The target is a thioredoxin family protein from Evansella clarkii.

Target sequence: MMLNCFLWEGKILKKINSGRELSKIIEDSREPLLVYAFTPMCGTCRLAKQLLVVLEQTEGVPAIIEIDINYFKEEAAKWEISSVPCLLYIENSELRDKVYAFESVTKLYSFAKEQ

Starting binder: NEEELRKQLDFAKFLLALFKYIIQLAELGKENYSEEEIEFLIGLFYDALKELDKSTVEKFLKQVEKVEAESPLAKYIKRRMIRQVKEVIEEKAQ

Computed backbone of the complex, before any changes:
């Protein structure tokens, strides 16, 4: 995703490339998981990702993976993802909540930490 | 109460990480970011500072003053953001 890694080394989100891989991670996870849904054509998604990189480094925040929703149409329908960027909170293999509000770091922080 | 203080301090740690990230973007220069992107993050940082109580913002100020900034742009951004932190402290005057 980010091509210049020197200042961002270890500060990138893990990208999941297939529905099979995503399903396995969700099924195997005993901890909450955050899933970031984006598209390459989304103008605000780059800014949203920058916030999420910082957020993932914060103690107590679940792991964050990113998916290009164009390749996850079944998941988009199942989770009723109506727009991007979208952050989904998944626990016990089920969607608990989702948020589209990337204009407030306070809301994203609370969403990630206080489920 | 102690739980609320802990939440304040934890949120301040997140804001310190965000502050450092913004400085890193400024160090990279215009080839790697747009001014609009930096301004967006600075605006989010400023709004979030208002969620902290005065004593926490005062401790936060001491931490951000220690963050190194080397390039002219990063030094400018750091001074500007520190001014915002001081402004929030003044707005919370008792």
């Amino acid at each position: 995703m980010m091509l210049n890694c020197f200042l961002w080394e270890g500060k990138i989100l893990k990208k999941i490339n297939s529905g099979r891989e995503l399903s396995k991670i969700i099924e195997d996870s005993r901890e909450p998981l955050l899933v970031y849904a984006f598209t390459p054509m989304c103008g605000t998604c780059r800014l949203a990702k920058q916030l999420l990189v910082v957020l993932e480094q914060t103690e107590g925040v679940p792991a964050i993976i990113e998916i290009d929703i164009n390749y996850f149409k079944e998941e988009a329908a199942k989770w009723e993802i109506s727009s991007v960027p979208c952050l989904l909170y998944i626990e016990n293999s089920e969607l608990r909540d989702k948020v589209y509000a990337f204009e407030s770091v306070t809301k994203l922080y609370s969403f990630a930490k206080e489920q | 109460n102690e739980e609320e203080l802990r939440k304040q301090l934890d949120f301040a740690k997140f804001l310190l990480a965000l502050f450092k990230y913004i400085i890193q973007l400024a160090e990279l220069g215009k080839e790697n970011y747009s001014e609009e992107e930096i301004e967006f993050l600075i605006g989010l940082f400023y709004d979030a500072l208002k969620e902290l109580d005065k004593s926490t913002v005062e401790k936060f100020l001491k931490q951000v003053e220690k963050v190194e900034a080397e390039s002219p742009l990063a030094k400018y951004i750091k001074r500007r953001m520190i001014r915002q932190v001081k402004e929030v402290i003044e707005e919370k005057a008792q």

All structures and binding effects described here are computed predictions, not measurements.

Predicted binding after changing the binder's aspartate 10 to tryptophan and glutamine 24 to valine is greatly reduced relative to the starting design, our initial reference. Trp10 rests against target Glu59, while Val24 trades a hydrogen bond to target Lys11 for contact with Cys5 and Trp8. More hydrophobic contact is evidently not enough, though either substitution could be responsible.

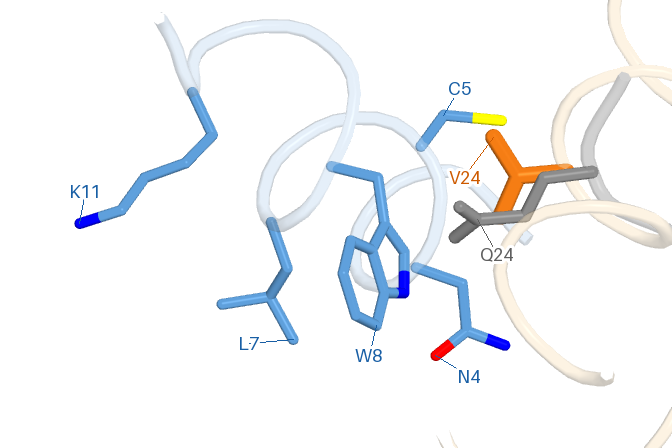
Glutamine 24 (gray) to valine (orange), with target residues including Cys5, Trp8 and Lys11 in blue. Here and below, any dashes link polar atoms that lie close in one sampled model; some don't hold up in repeat predictions, and the text doesn't count them.

With phenylalanine 14 to methionine and glutamate 37 to aspartate, modelled binding roughly holds, and the reference stays. Met14 keeps target Thr58, Val105 and Tyr109 but loses Val54 and Leu55, and Asp37 preserves the salt bridge to target Arg46. The binder shifts and sheds other contacts, but retaining a hydrophobe and an acid may cushion the change.

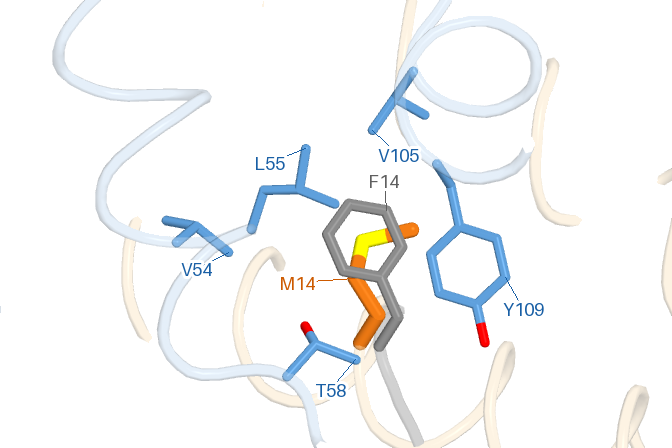
Phenylalanine 14 to methionine, among target Val54, Leu55, Thr58, Val105 and Tyr109.

Consider tyrosine 21 to serine with glutamate 37 to phenylalanine. Relative to the reference, predicted affinity is lowered. Both new side chains find target Trp8, but the tyrosine's packing against target Gln50 and Val54 disappears, as does the salt bridge to Arg46. The new contacts apparently cannot repay those losses.

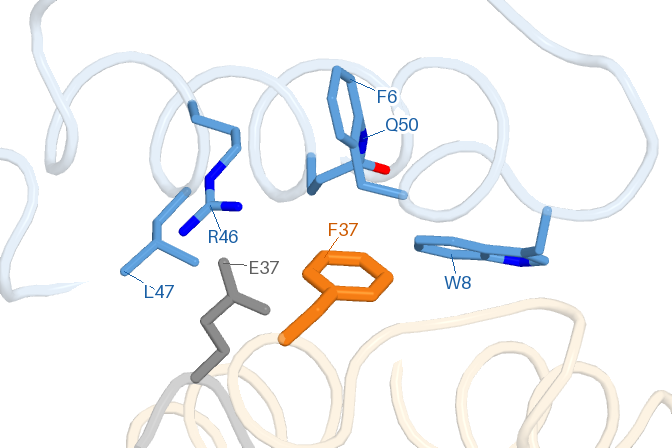
Glutamate 37 to phenylalanine, with target Phe6, Trp8, Arg46, Leu47 and Gln50.

The computed verdict on phenylalanine 14 to alanine with glutamate 51 to phenylalanine is much weaker binding. This mutant cannot be placed reliably on the target, so its contacts are unknown. Alanine is plausibly too small for the hydrophobic patch that Phe14 covers, although a bulky ring beside target Thr106 may also hurt.

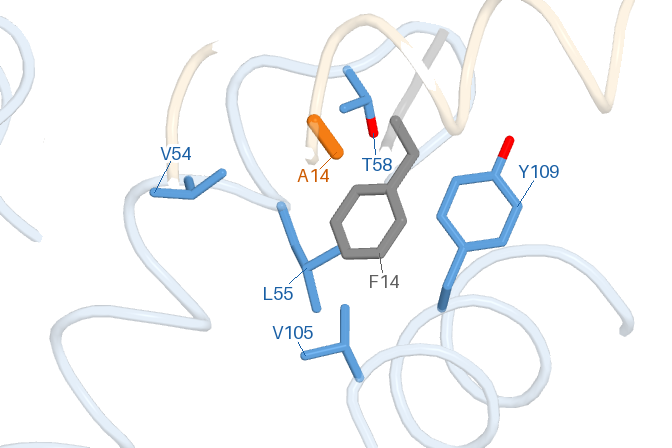
Phenylalanine 14 to alanine, with target Val54, Leu55, Val105 and Tyr109.

Expected binding after changing leucine 25 to alanine and leucine 28 to alanine is about the same, and neither is kept. Leu25 only grazes target Gln50 and Leu28 has no lasting contact, which may explain why trimming them costs little.

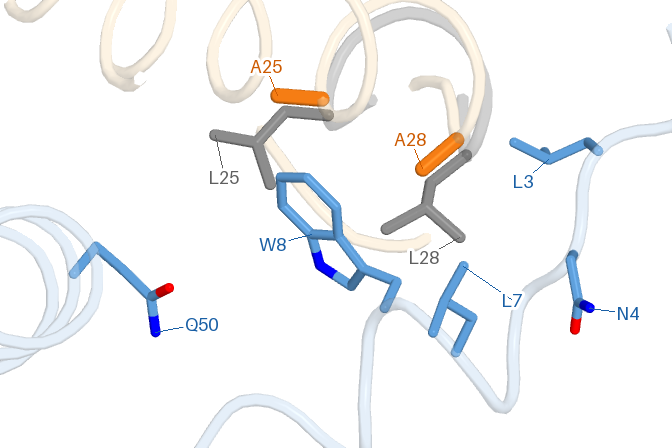
Leucines 25 and 28 to alanine, with target Leu7, Trp8 and Gln50.

For phenylalanine 11 to tryptophan and tyrosine 21 to serine, the prediction is that binding worsens. Trp11 still lies against target Thr106 and Tyr109 and adds Val105, but the backbone hydrogen bond to Tyr109 goes. Ser21 scarcely reaches target Gln50 and Val54. This second setback involving serine suggests that the tyrosine ring matters.

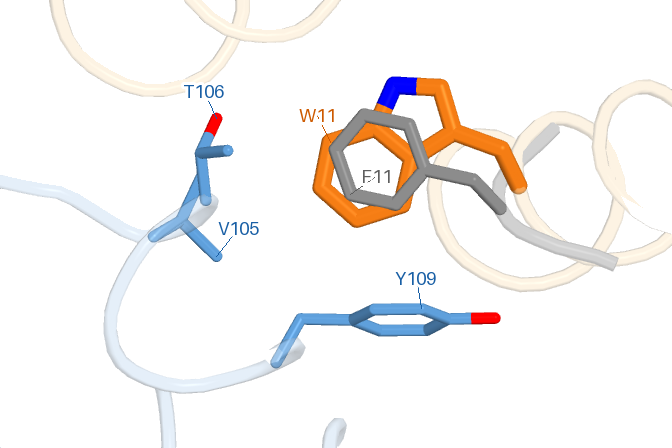
Phenylalanine 11 to tryptophan, beside target Val105, Thr106 and Tyr109.

Take alanine 17 to leucine with glutamate 51 to aspartate. Predicted affinity is raised, and this mutant becomes the reference. Where Ala17 merely brushes target Val54, the longer leucine reaches target Trp8, whose broad ring suits a hydrophobic partner. Asp51 stays against target Thr106 and gains a hydrogen bond to it. Either gain may outweigh the losses elsewhere, which include hydrogen bonds to target Lys11 and Tyr109.

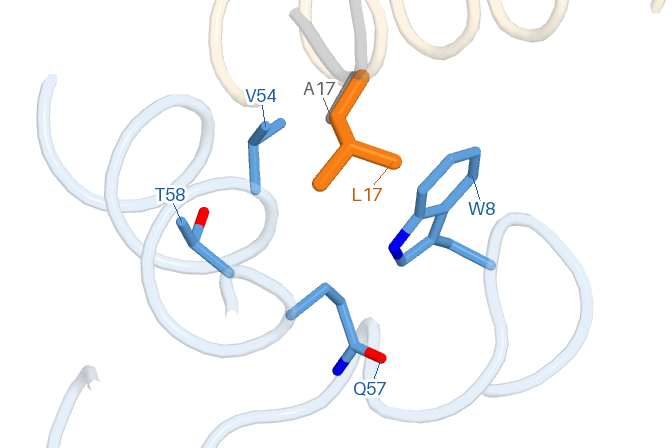
Alanine 17 to leucine, with target Trp8, Val54, Gln57 and Thr58.

The modelled verdict on phenylalanine 11 to lysine with leucine 41 to serine is far poorer binding. The lysine keeps target Tyr109 but loses Thr106, and Ser41 gives up target Gln50 and Leu51. Each substitution puts a polar group where a hydrophobe packed, so this mutant alone cannot separate them.

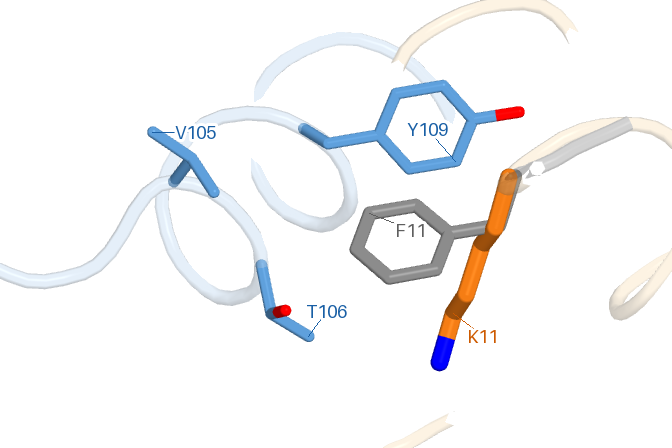
Phenylalanine 11 to lysine, beside target Val105, Thr106 and Tyr109.

Predicted binding after changing glutamine 24 to serine and aspartate 47 to glutamate is essentially unchanged, so the reference stands. Position 24 loses a seemingly dispensable contact with target Leu7, and neither acid at binder position 47 steadily engages the target.

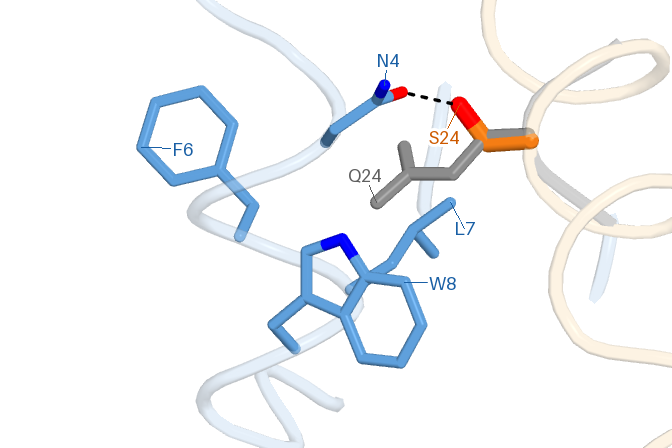
Glutamine 24 to serine, with target Asn4, Phe6, Leu7 and Trp8.

With lysine 20 to methionine and serine 34 to proline, computed binding improves, and both enter the reference. Their own contacts do not explain it: Met20 only skims target Leu7 and Trp8, and position 34 has no stable partner before or after. Proline may stiffen its loop and help position nearby binder Glu36, which gains a salt bridge to target Arg46. Binder Tyr21 also picks up target Val53.

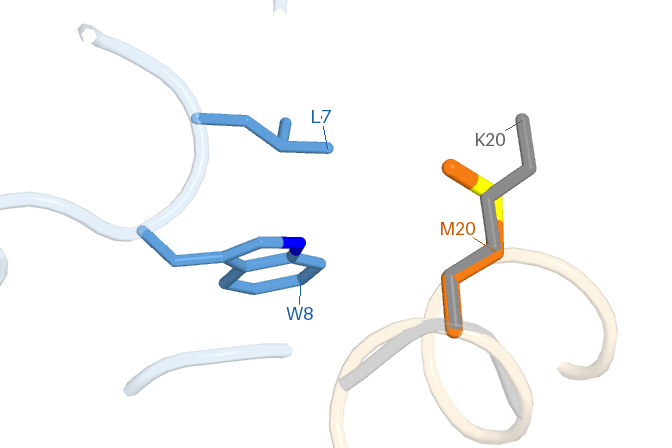
Lysine 20 to methionine, near target Leu7 and Trp8.

Consider phenylalanine 11 to asparagine with phenylalanine 14 to asparagine. Expected affinity falls far below that of the reference, and no dependable bound arrangement emerges. The two rings had covered a largely nonpolar target surface including Val54, Leu55, Val105 and Tyr109, for which small polar amides are probably a poor match.

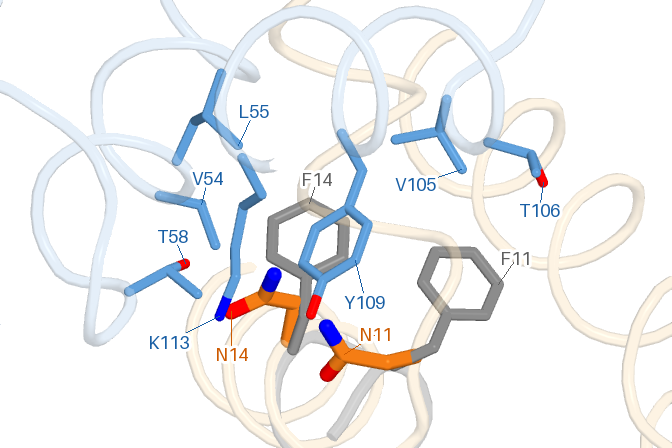
Phenylalanines 11 and 14 to asparagine, overlaid on the reference pose beside target Val54, Leu55, Thr106 and Tyr109.

The predicted verdict on glutamate 37 to lysine with aspartate 51 to glutamate is much worse binding. Lys37 touches target Gln50 but forfeits the salt bridge to Arg46, which its positive charge may repel. Glu51 remains against target Thr106 without aspartate's hydrogen bond, so two polar interactions vanish together.

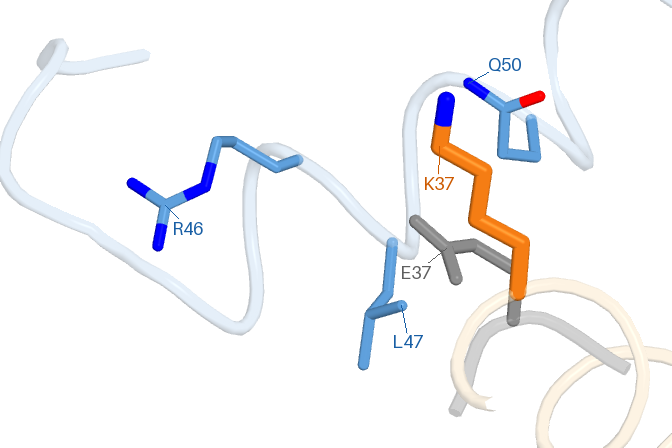
Glutamate 37 to lysine, with target Arg46, Leu47 and Gln50.

Modelled binding after changing glutamate 37 to aspartate and leucine 41 to serine is about level, and the reference is retained. The binder shifts and Ser41 lets go of target Gln50 and Leu51, yet Asp37 still pairs with target Arg46. Since Ser41 is tolerated here, lysine at binder position 11 looks the likelier cause of their earlier joint setback.

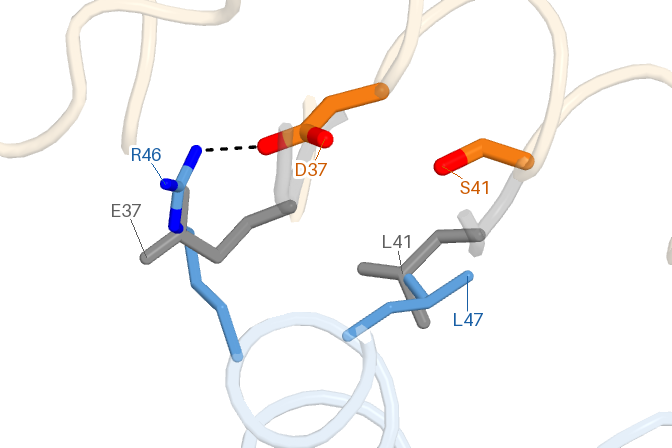
Glutamate 37 to aspartate and leucine 41 to serine near target Arg46 and Leu47, with the reference overlaid on the new pose.

For phenylalanine 11 to glutamate and glutamine 24 to valine, binding is predicted to worsen sharply. Glu11 forms a hydrogen bond to target Thr106 but abandons Tyr109, while Val24 adds target Asn4 and Cys5 to its position's Trp8 contact. Losing the aromatic ring is a plausible cause, but Val24 has now appeared in two steep declines and may share the blame.

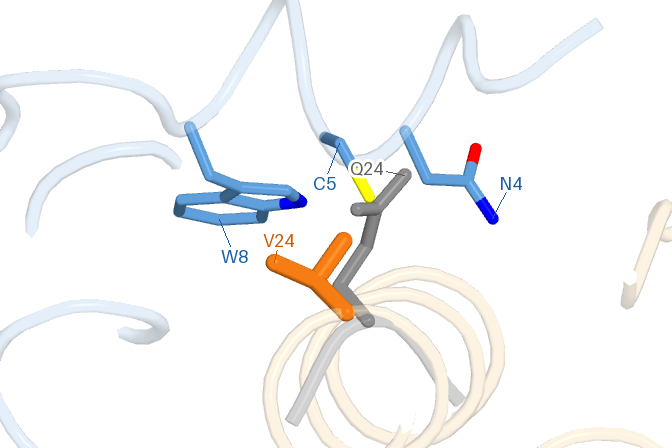
Glutamine 24 to valine, beside target Asn4, Cys5 and Trp8.

Take glutamine 24 to serine with glutamine 63 to alanine. Computed affinity is raised, making this the new reference. Ser24 sits against target Cys5 instead of Trp8, while binder Leu17 regains Trp8 and binder Leu18 meets target Leu51. A smaller side chain may let the helix settle differently. However, Ser24 brought no gain earlier and position 63 has no steady target contact, so the cause is uncertain.

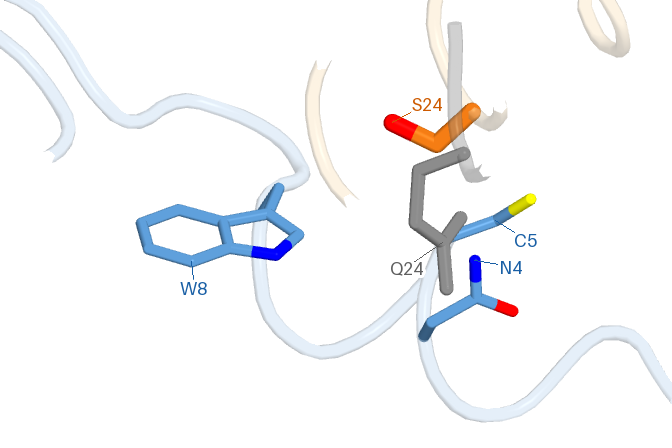
Glutamine 24 to serine, beside target Asn4, Cys5 and Trp8.

The modelled verdict on tyrosine 21 to aspartate with glutamate 37 to isoleucine is far weaker binding. Asp21 keeps target Val54 but loses Trp8, Gln50 and Val53. Ile37 lies against target Leu47 and Gln50 but cannot pair with Arg46. Binder Glu36 forms a salt bridge to that arginine, apparently without making up the difference.

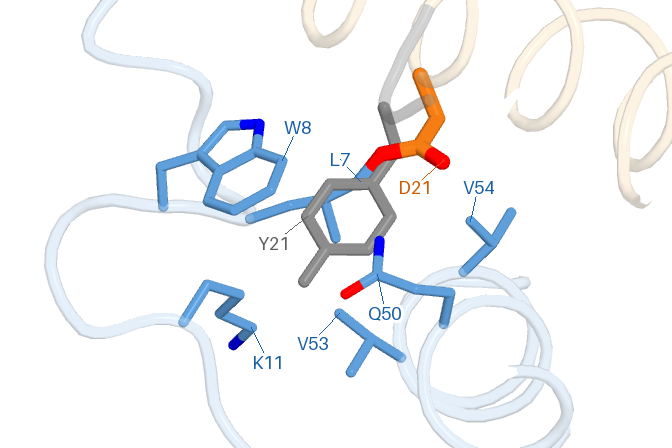
Tyrosine 21 to aspartate, with target Trp8, Gln50, Val53 and Val54.

The best design carries alanine 17 to leucine, lysine 20 to methionine, glutamine 24 to serine, serine 34 to proline, glutamate 51 to aspartate and glutamine 63 to alanine. It is predicted to bind far better than the starting design, with a confidently modelled interface.

Final binder: NEEELRKQLDFAKFLLLLFMYIISLAELGKENYPEEEIEFLIGLFYDALKDLDKSTVEKFLKAVEKVEAESPLAKYIKRRMIRQVKEVIEEKAQ

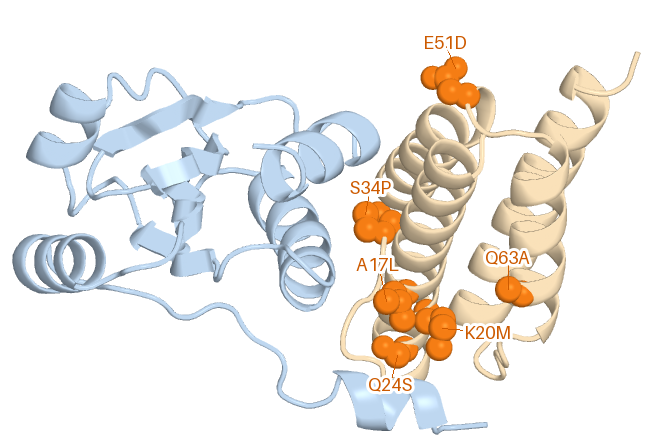
The final complex, with the target pale blue, the binder pale orange and the substituted side chains as orange spheres.

Against this target, the predictions favor large hydrophobic side chains along the binder's first helix: phenylalanine at 11 for target Val105, Thr106 and Tyr109, phenylalanine or perhaps methionine at 14 for the adjoining patch, leucine at 17 for Trp8, and tyrosine at 21 to span Trp8, Gln50, Val53 and Val54. On the second helix they favor an acid of either length at 37, facing target Arg46, while binder Phe40 and Leu44, never varied, cover target Leu47 and Leu51. Binder Met20, Ser24, Pro34, Asp51 and Ala63 accompany predicted gains, and positions 25, 28 and 41 appear more forgiving.

The predictions argue against charged or small polar residues at 11 and 21, alanine or asparagine at 14, removing the negative charge at 37, and possibly valine at 24. Because every mutant pairs two substitutions, each of these preferences remains an inference.